# Substitutions in a nanobody against a DUF3788 protein

The target was a DUF3788 domain-containing protein from Bacillota.

Target sequence: MIDLQDRNHIPSMEELEDLIRNPLFGKFCLEMEQRYGVCGKPEFSRCDWERGWNLKFKKSGKSLCVIYPRENYITVMVVVGAKEKGTVEEQLLELSPLLQDVYHHTKEGNGQRWLMIDLEDEGNVYRDVLKLIDIRYQCR

Starting nanobody, numbered sequentially along the chain: QLQLVESGGGLVQAGGSLRLSCTASGSADYQGWFRQGPGKEREFVAYIRWTGGRPYYADSVKGRFTISRDNAKNTLYLQMNSLKSEDTAVYYCAADEDGPPGDVVWGKGTRVTVSS

Predicted structure:
Amino acid sequence: MIDLQDRNHIPSMEELEDLIRNPLFGKFCLEMEQRYGVCGKPEFSRCDWERGWNLKFKKSGKSLCVIYPRENYITVMVVVGAKEKGTVEEQLLELSPLLQDVYHHTKEGNGQRWLMIDLEDEGNVYRDVLKLIDIRYQCR
Amino acid sequence: QLQLVESGGGLVQAGGSLRLSCTASGSADYQGWFRQGPGKEREFVAYIRWTGGRPYYADSVKGRFTISRDNAKNTLYLQMNSLKSEDTAVYYCAADEDGPPGDVVWGKGTRVTVSS
Repeated sequence: MIDLQDRNHIPSMEELEDLIRNPLFGKFCLEMEQRYGVCGKPEFSRCDWERGWNLKFKKSGKSLCVIYPRENYITVMVVVGAKEKGTVEEQLLELSPLLQDVYHHTKEGNGQRWLMIDLEDEGNVYRDVLKLIDIRYQCR
Repeated sequence: QLQLVESGGGLVQAGGSLRLSCTASGSADYQGWFRQGPGKEREFVAYIRWTGGRPYYADSVKGRFTISRDNAKNTLYLQMNSLKSEDTAVYYCAADEDGPPGDVVWGKGTRVTVSS
């Protein structure tokens, strides 16, 4: 099993798939490619809370989301900034209760919320995360 | 200003268990534990988020340590089972009101010594 703390070993997609062991990961990556033409790019973070390799999806210089690899699930981070806030809040009651809780309990810093959402399957939370990413993509 | 007070450290035999507590003066999205062993850099142990989701653990403690929180008491716990000598460290409660890339607030630490 790869060591995500080893900054000298950039993980391959196969290694990430083997670590995560959840088909939603490959499907999520395919969805990002199909919708936006973007592939995940490994980046090493020195952040205290999330040190190690993660997978960043960017389009035209804008971060759409970040995947933090976990065993049997993934955590997806989506930024809701000033440009996205109004649209997200207009639709918030239509999103799953988990996402409403994440949104309300994530403090706004420098005009942005960094929403960290666990995806365990392709259910309602998965679909709602894709909706948030689409809002992020459309709000330029 | 957010304040964090740890307790529960002490001396324990290898294979034993210990529970650390951290009482916070307010709430924060990220709450967790870091540790610093003798001559080592401070390292991440575990976190839990106010917003829920699964607790996240460093590989070295996964399966042995459990983080939990009592929201009514603003108290964070770290249950440490199957302790090993390499778990000897000063354990720091940590919190981040704004989340990454916000500033981490640190407790003063509680010492855990695991003897063989």

Every structure and binding effect here was inferred by computation, and none was observed in an experiment.

## R49K, Y56F and A95T

The first step made three substitutions. The binder's Arg49 lay against target Met116 and hydrogen-bonded to its backbone, Tyr56 rested on target Arg70, and Ala95 grazed target Trp49.

The variant scored below the start, which remained the working design. Lys49 formed a salt bridge with target Asp118 but lacked the backbone bond, and hydrogen bonds from binder Trp50 and Asp96 disappeared too. Those losses may have outweighed the gains.

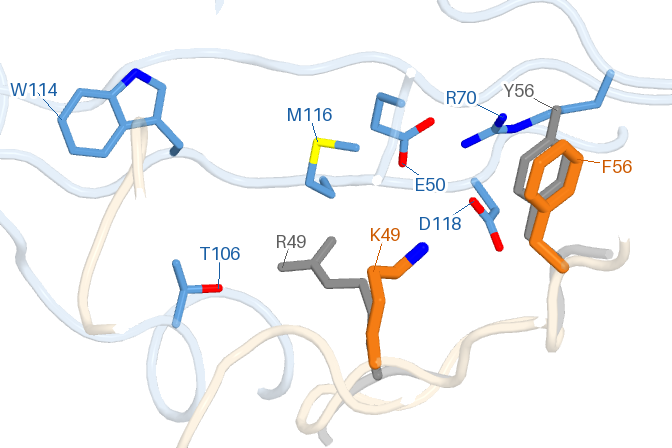
R49K and Y56F near target Arg70, Met116 and Asp118, with old side chains gray, new ones orange and target residues blue. Throughout, dashed lines are the polar contacts of just the one model drawn; some don't hold up in repeat predictions, and the text doesn't count them.

## G32A, Y47H and A94L

These positions all bordered target Trp49, which Gly32 skimmed and Tyr47 and Ala94 pressed against. Tyr47 also hydrogen-bonded to target Glu50 and Arg70.

The combination was computed to be highly unfavorable and was dropped. No reliable binding pose emerged, so crowding around the tryptophan was only a possible cause.

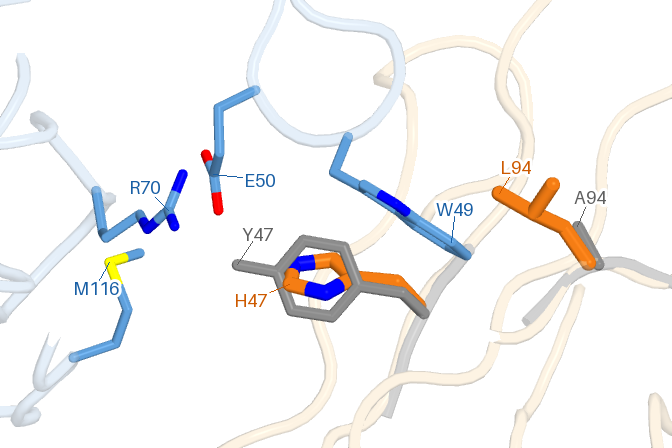
Y47H and A94L laid onto the earlier pose, near target Trp49, Glu50 and Arg70.

## G52Q

The binder's Gly52 had no consistent contact with the target.

With glutamine there, the nanobody was predicted to bind more tightly, and it became the working design. Gln52 reached target Leu98 and Asp118 and hydrogen-bonded to the Asp118 backbone, while binder Arg54 lost its own bond to that residue. Glutamine probably suited the spot because it could span an empty gap and offer an amide at the far end.

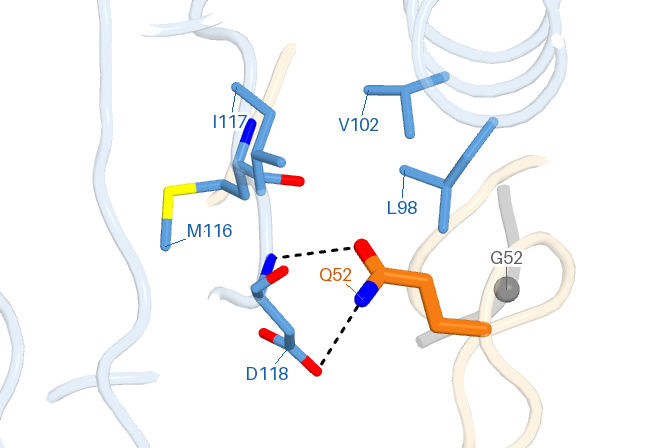
G52Q with target Leu98, Ile117 and Asp118.

## R49F, W50Y and V104F

Next came three aromatic replacements. Arg49 held target Met116, Trp50 leaned on target His105, and Val104 sat against target Asp48 and Trp49.

Together they were expected to hurt badly, and they were not kept. The nanobody could no longer be placed with confidence. Phenylalanine cannot supply arginine's side-chain hydrogen bond, and a ring at 104 may have been too bulky, but neither effect was isolated.

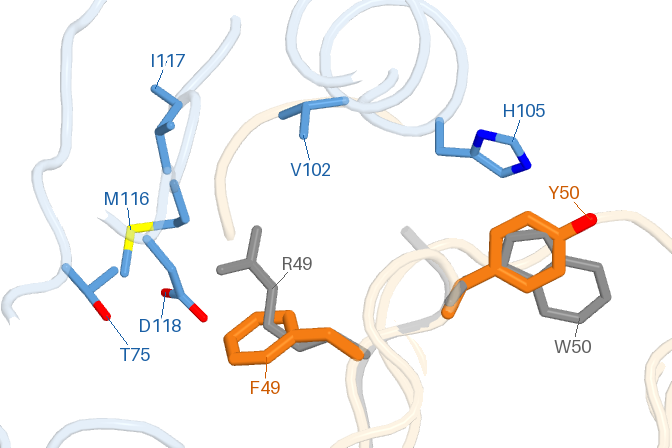
R49F and W50Y laid onto the earlier pose, near target His105, Met116 and Asp118.

## E97L

The binder's Glu97 lay alongside target Lys107, joined to it by a salt bridge and a hydrogen bond between their backbones.

Leucine was predicted to be harmless but no improvement, so glutamate stayed. Leu97 preserved the packing and the backbone bond. The salt bridge apparently added little, as often happens when water competes for both charges.

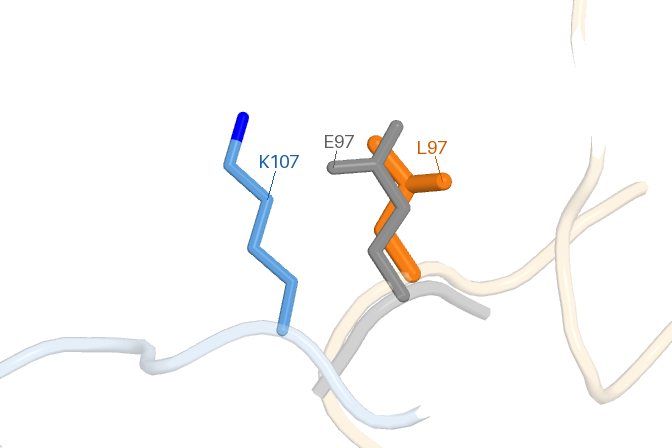
E97L beside target Lys107.

## E97Q

This step replaced the same glutamate, still paired with target Lys107, with its neutral amide counterpart.

The variant scored about level with the working design and was not adopted. Gln97 also retained the backbone bond and packing, again suggesting that the charge was dispensable.

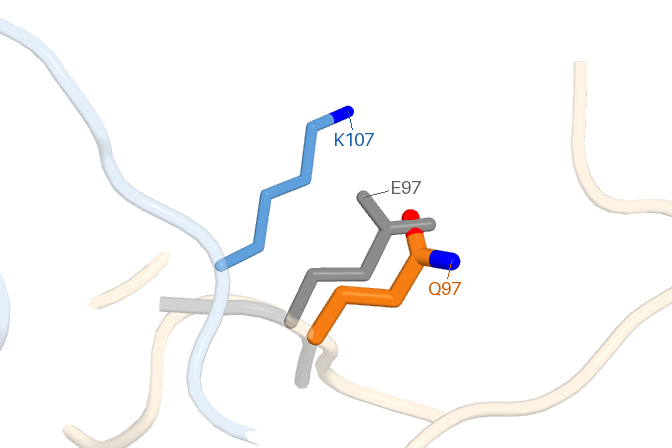
E97Q beside target Lys107.

## G32L and T51H

Gly32 was at the edge of target Trp49, while Thr51 nestled against a target helix at Asp101, Val102 and His105.

Enlarging both was predicted to be very harmful, and the pair was discarded. Either side chain might have overfilled its space, though there was no dependable pose to check.

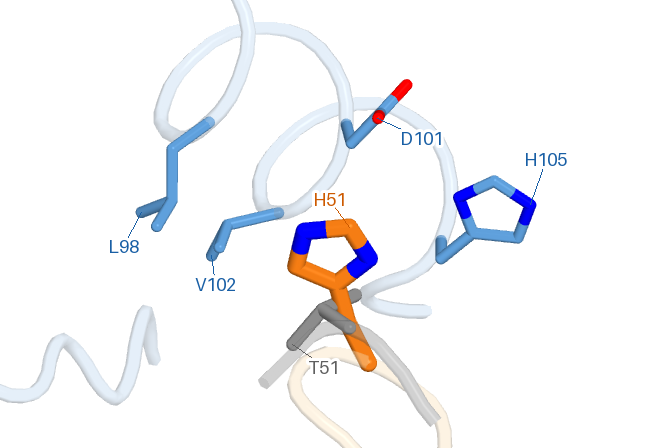
T51H with target Asp101, Val102 and His105.

## G32Y

Here Gly32 changed alone, putting an aromatic ring at a position that had only brushed target Trp49.

The result scored far below the working design and was set aside. No convincing complex formed in the model, perhaps because the ring had nowhere to fit.

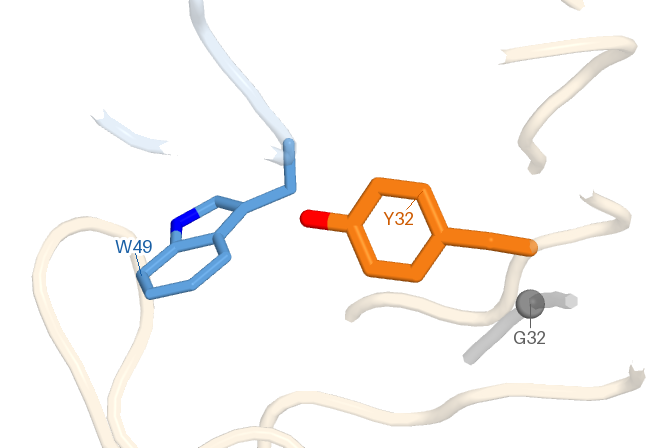
G32Y beside target Trp49.

## G32A

Alanine added just a methyl group to Gly32, next to target Trp49.

Even this was computed to be strongly unfavorable, with no trustworthy pose, so glycine stayed. The position probably required either the absence of a side chain or glycine's unusual backbone freedom. This substitution alone could have accounted for the result of the second step, leaving Y47H and A94L unjudged.

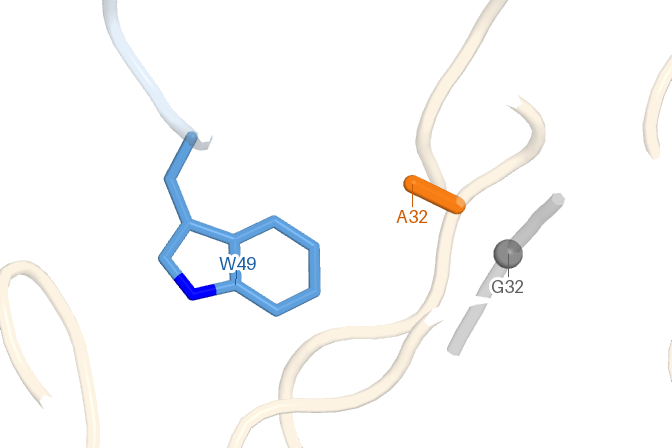
G32A beside target Trp49.

## D98Y

The binder's Asp98 made only glancing contact with a target loop at Thr106, Lys107 and Glu108.

Tyrosine was expected to help, and it joined Gln52 in the working design. Tyr98 spread across target Lys107, Glu108 and Gly109. Its broad ring likely covered surface that the short aspartate could not, and removing a negative charge near Glu108 may also have contributed.

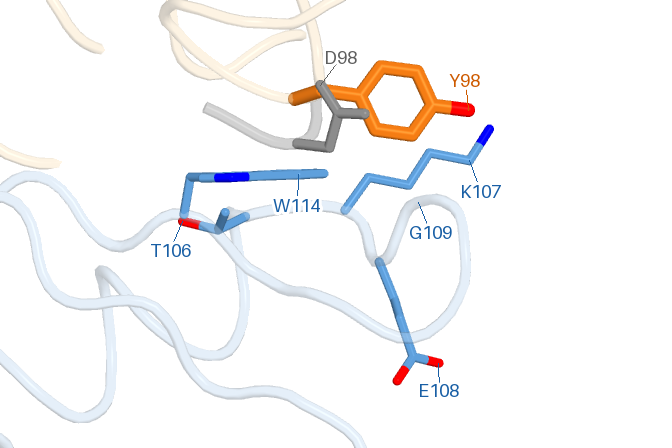
D98Y with target Lys107, Glu108 and Gly109.

## D96W and G99L

Asp96 touched target Trp49 and hydrogen-bonded to it, whereas Gly99 scarcely reached it.

The double variant was predicted to bind more weakly and was not carried forward. Leu99 found target Lys107, Gly109 and Trp114, but Trp96 lacked the hydrogen bond, and binder Tyr30 and Ala94 lost contact with Trp49. The added bulk seemed to buy new contacts by disturbing an existing fit.

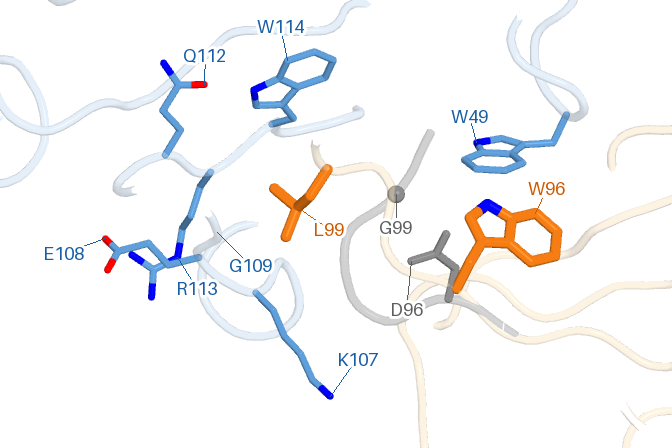
D96W and G99L, with the old binder laid onto the new pose, near target Trp49, Lys107, Gly109 and Trp114.

## W50Q, Y56G and P100E

In the working design, Trp50 lay against target His105 and hydrogen-bonded to it. Tyr56 covered target Arg70, and Pro100 met target Glu50 and Met116.

This set was expected to hurt greatly and was rejected. Gln50 hardly reached His105, Gly56 made no lasting contact, and binder Tyr47 lost its hydrogen bonds to Glu50 and Arg70. Glu100 bonded to target Tyr68 but brought a negative charge beside Glu50. Lost packing and repulsion were both plausible causes.

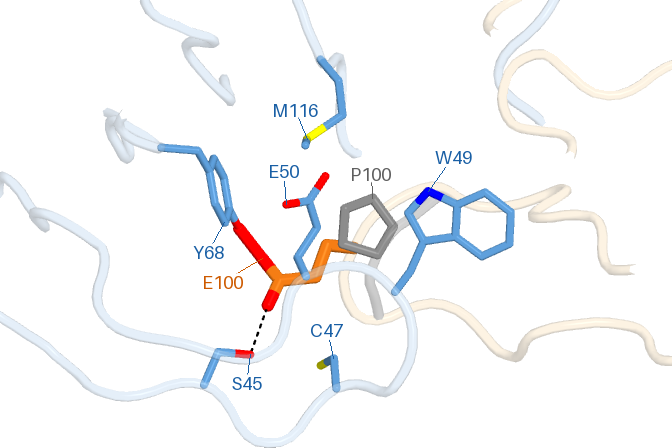
P100E with target Glu50, Tyr68 and Met116.

## D29S

The binder's Asp29 sat at the fringe of the interface, just within reach of target His105.

Serine was computed to be neutral, and the working design stood. Ser29 made the same faint contact, suggesting that little depended on this side chain.

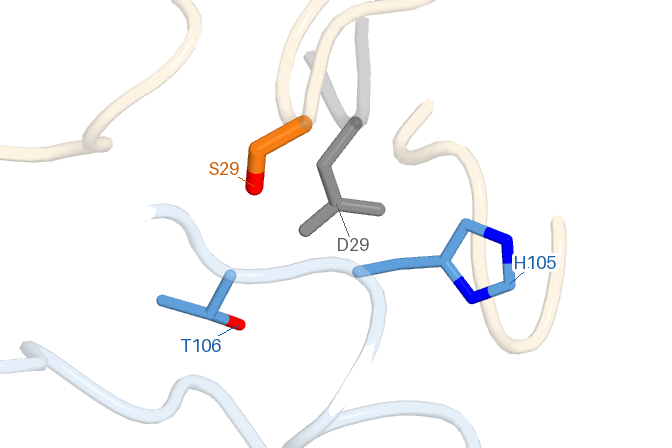
D29S near target His105 and Thr106.

## Y56F

This step removed only the hydroxyl from Tyr56, which rested against target Arg70.

The substitution was predicted to be harmless, though without a gain it was not kept. Phe56 maintained the contact, so the ring was probably the useful part, as aromatic faces pair well with arginine's flat, charged group. This also pointed suspicion for the first step toward R49K or A95T.

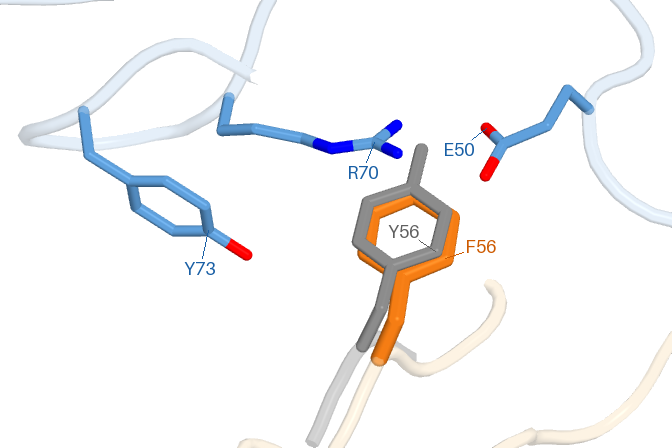
Y56F with target Glu50, Arg70 and Tyr73.

## D29N, W50K and V104T

Asp29 grazed target His105, Trp50 touched and hydrogen-bonded to that histidine, and Val104 contacted target Asp48 and Trp49.

The trio scored above the working design and replaced it. Thr104 gained a hydrogen bond to Trp49, Lys50 stayed against His105 without the former bond, and Asn29 remained peripheral. Threonine offers a hydroxyl in a valine-sized side chain, an appealing explanation, but the credit could not be assigned to any one substitution.

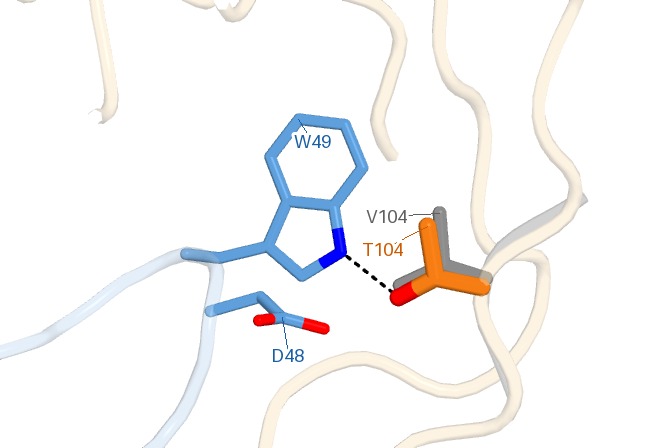
V104T with target Asp48 and Trp49.

## R49Y, Y56V and E97Y

By now Arg49 both bonded to the backbone of target Met116 and formed a salt bridge with target Asp118. Tyr56 touched and hydrogen-bonded to target Arg70, and Glu97 paired with target Lys107.

Much weaker binding was predicted, and the working design was unchanged. Tyr49 and Tyr97 kept their packing but lost those polar links, while Val56 almost lost Arg70. Since position 97 had tolerated losing its charge, the substitutions at 49 and 56 were the likelier causes.

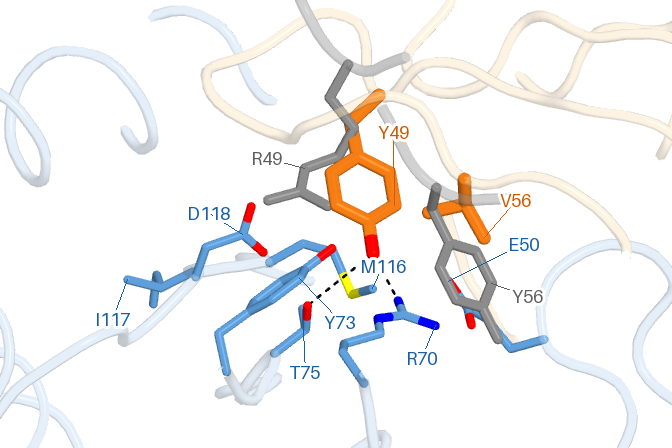
R49Y and Y56V with target Arg70, Met116 and Asp118.

## Q31M and P101F

Gln31 made marginal contact with target Trp49, and Pro101 sat against target Trp114.

The pair was computed to be favorable and entered the working design. Met31 stayed marginal, whereas Phe101 kept Trp114 and extended to target Cys47 and Met77. An aromatic ring suits such a nonpolar, sulfur-containing patch and may have explained the gain, although it was not tested alone.

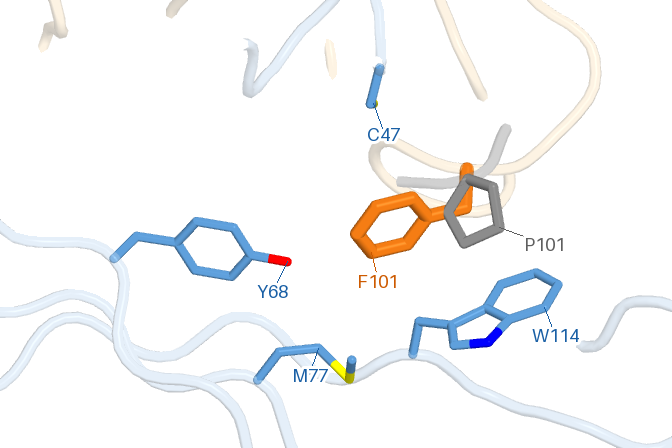
P101F with target Cys47, Met77 and Trp114.

## K50Q

The binder's Lys50, lying against target His105, was exchanged for uncharged glutamine.

This was expected neither to help nor to hurt, and lysine was retained. Gln50 held the same contact, so a positive charge seemed unnecessary. In hindsight, W50Q was probably not the main problem when it accompanied Y56G and P100E.

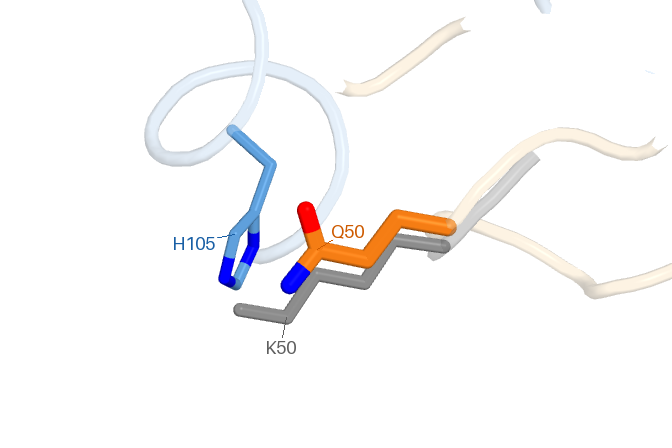
K50Q beside target His105.

## D29N, Q31M, W50K, G52Q, D98Y, P101F and V104T together

The best design carried these seven substitutions. It scored far above the start, and its interface was modelled with confidence.

Final sequence: QLQLVESGGGLVQAGGSLRLSCTASGSANYMGWFRQGPGKEREFVAYIRKTQGRPYYADSVKGRFTISRDNAKNTLYLQMNSLKSEDTAVYYCAADEYGPFGDTVWGKGTRVTVSS

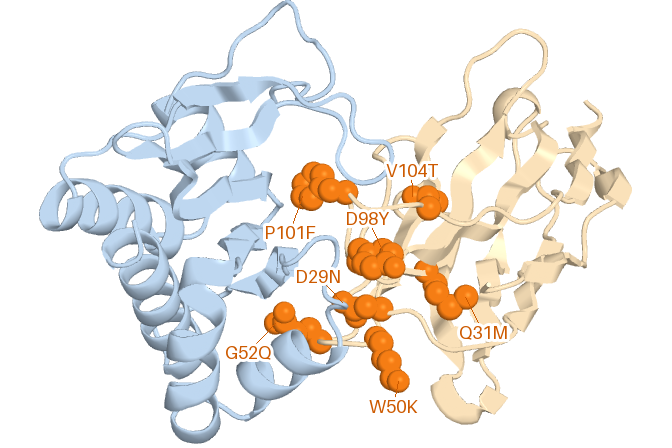
The final complex, with the target pale blue, the binder pale orange and side chains that differ from the start as orange spheres.

What did this target want? The predictions favored a close fit around its Trp49, supplied by binder Tyr30, Phe34, Tyr47, Ala94, Asp96, Pro100 and Thr104, with glycine at 32. They also favored designs that kept Tyr47 bonded to target Glu50 and Arg70, arginine at 49 facing target Met116 and Asp118, and an aromatic ring at 56 against Arg70.

The clearest predicted gains came from reaching unused surface, with glutamine at 52 meeting the target's Asp118 backbone and tyrosine at 98 covering its loop from Lys107 to Gly109. A small hydroxyl-bearing residue at 104 and a nonpolar ring at 101 each belonged to a favorable combination. Charge appeared optional at binder positions 29, 50 and 97.

Above all, the predictions argued against adding a side chain at binder position 32. With less certainty, because the substitutions came in groups, they also disfavored extra bulk at 94, 96 or 104, an acid at 100 beside target Glu50, and the loss of either the arginine at 49 or the ring at 56.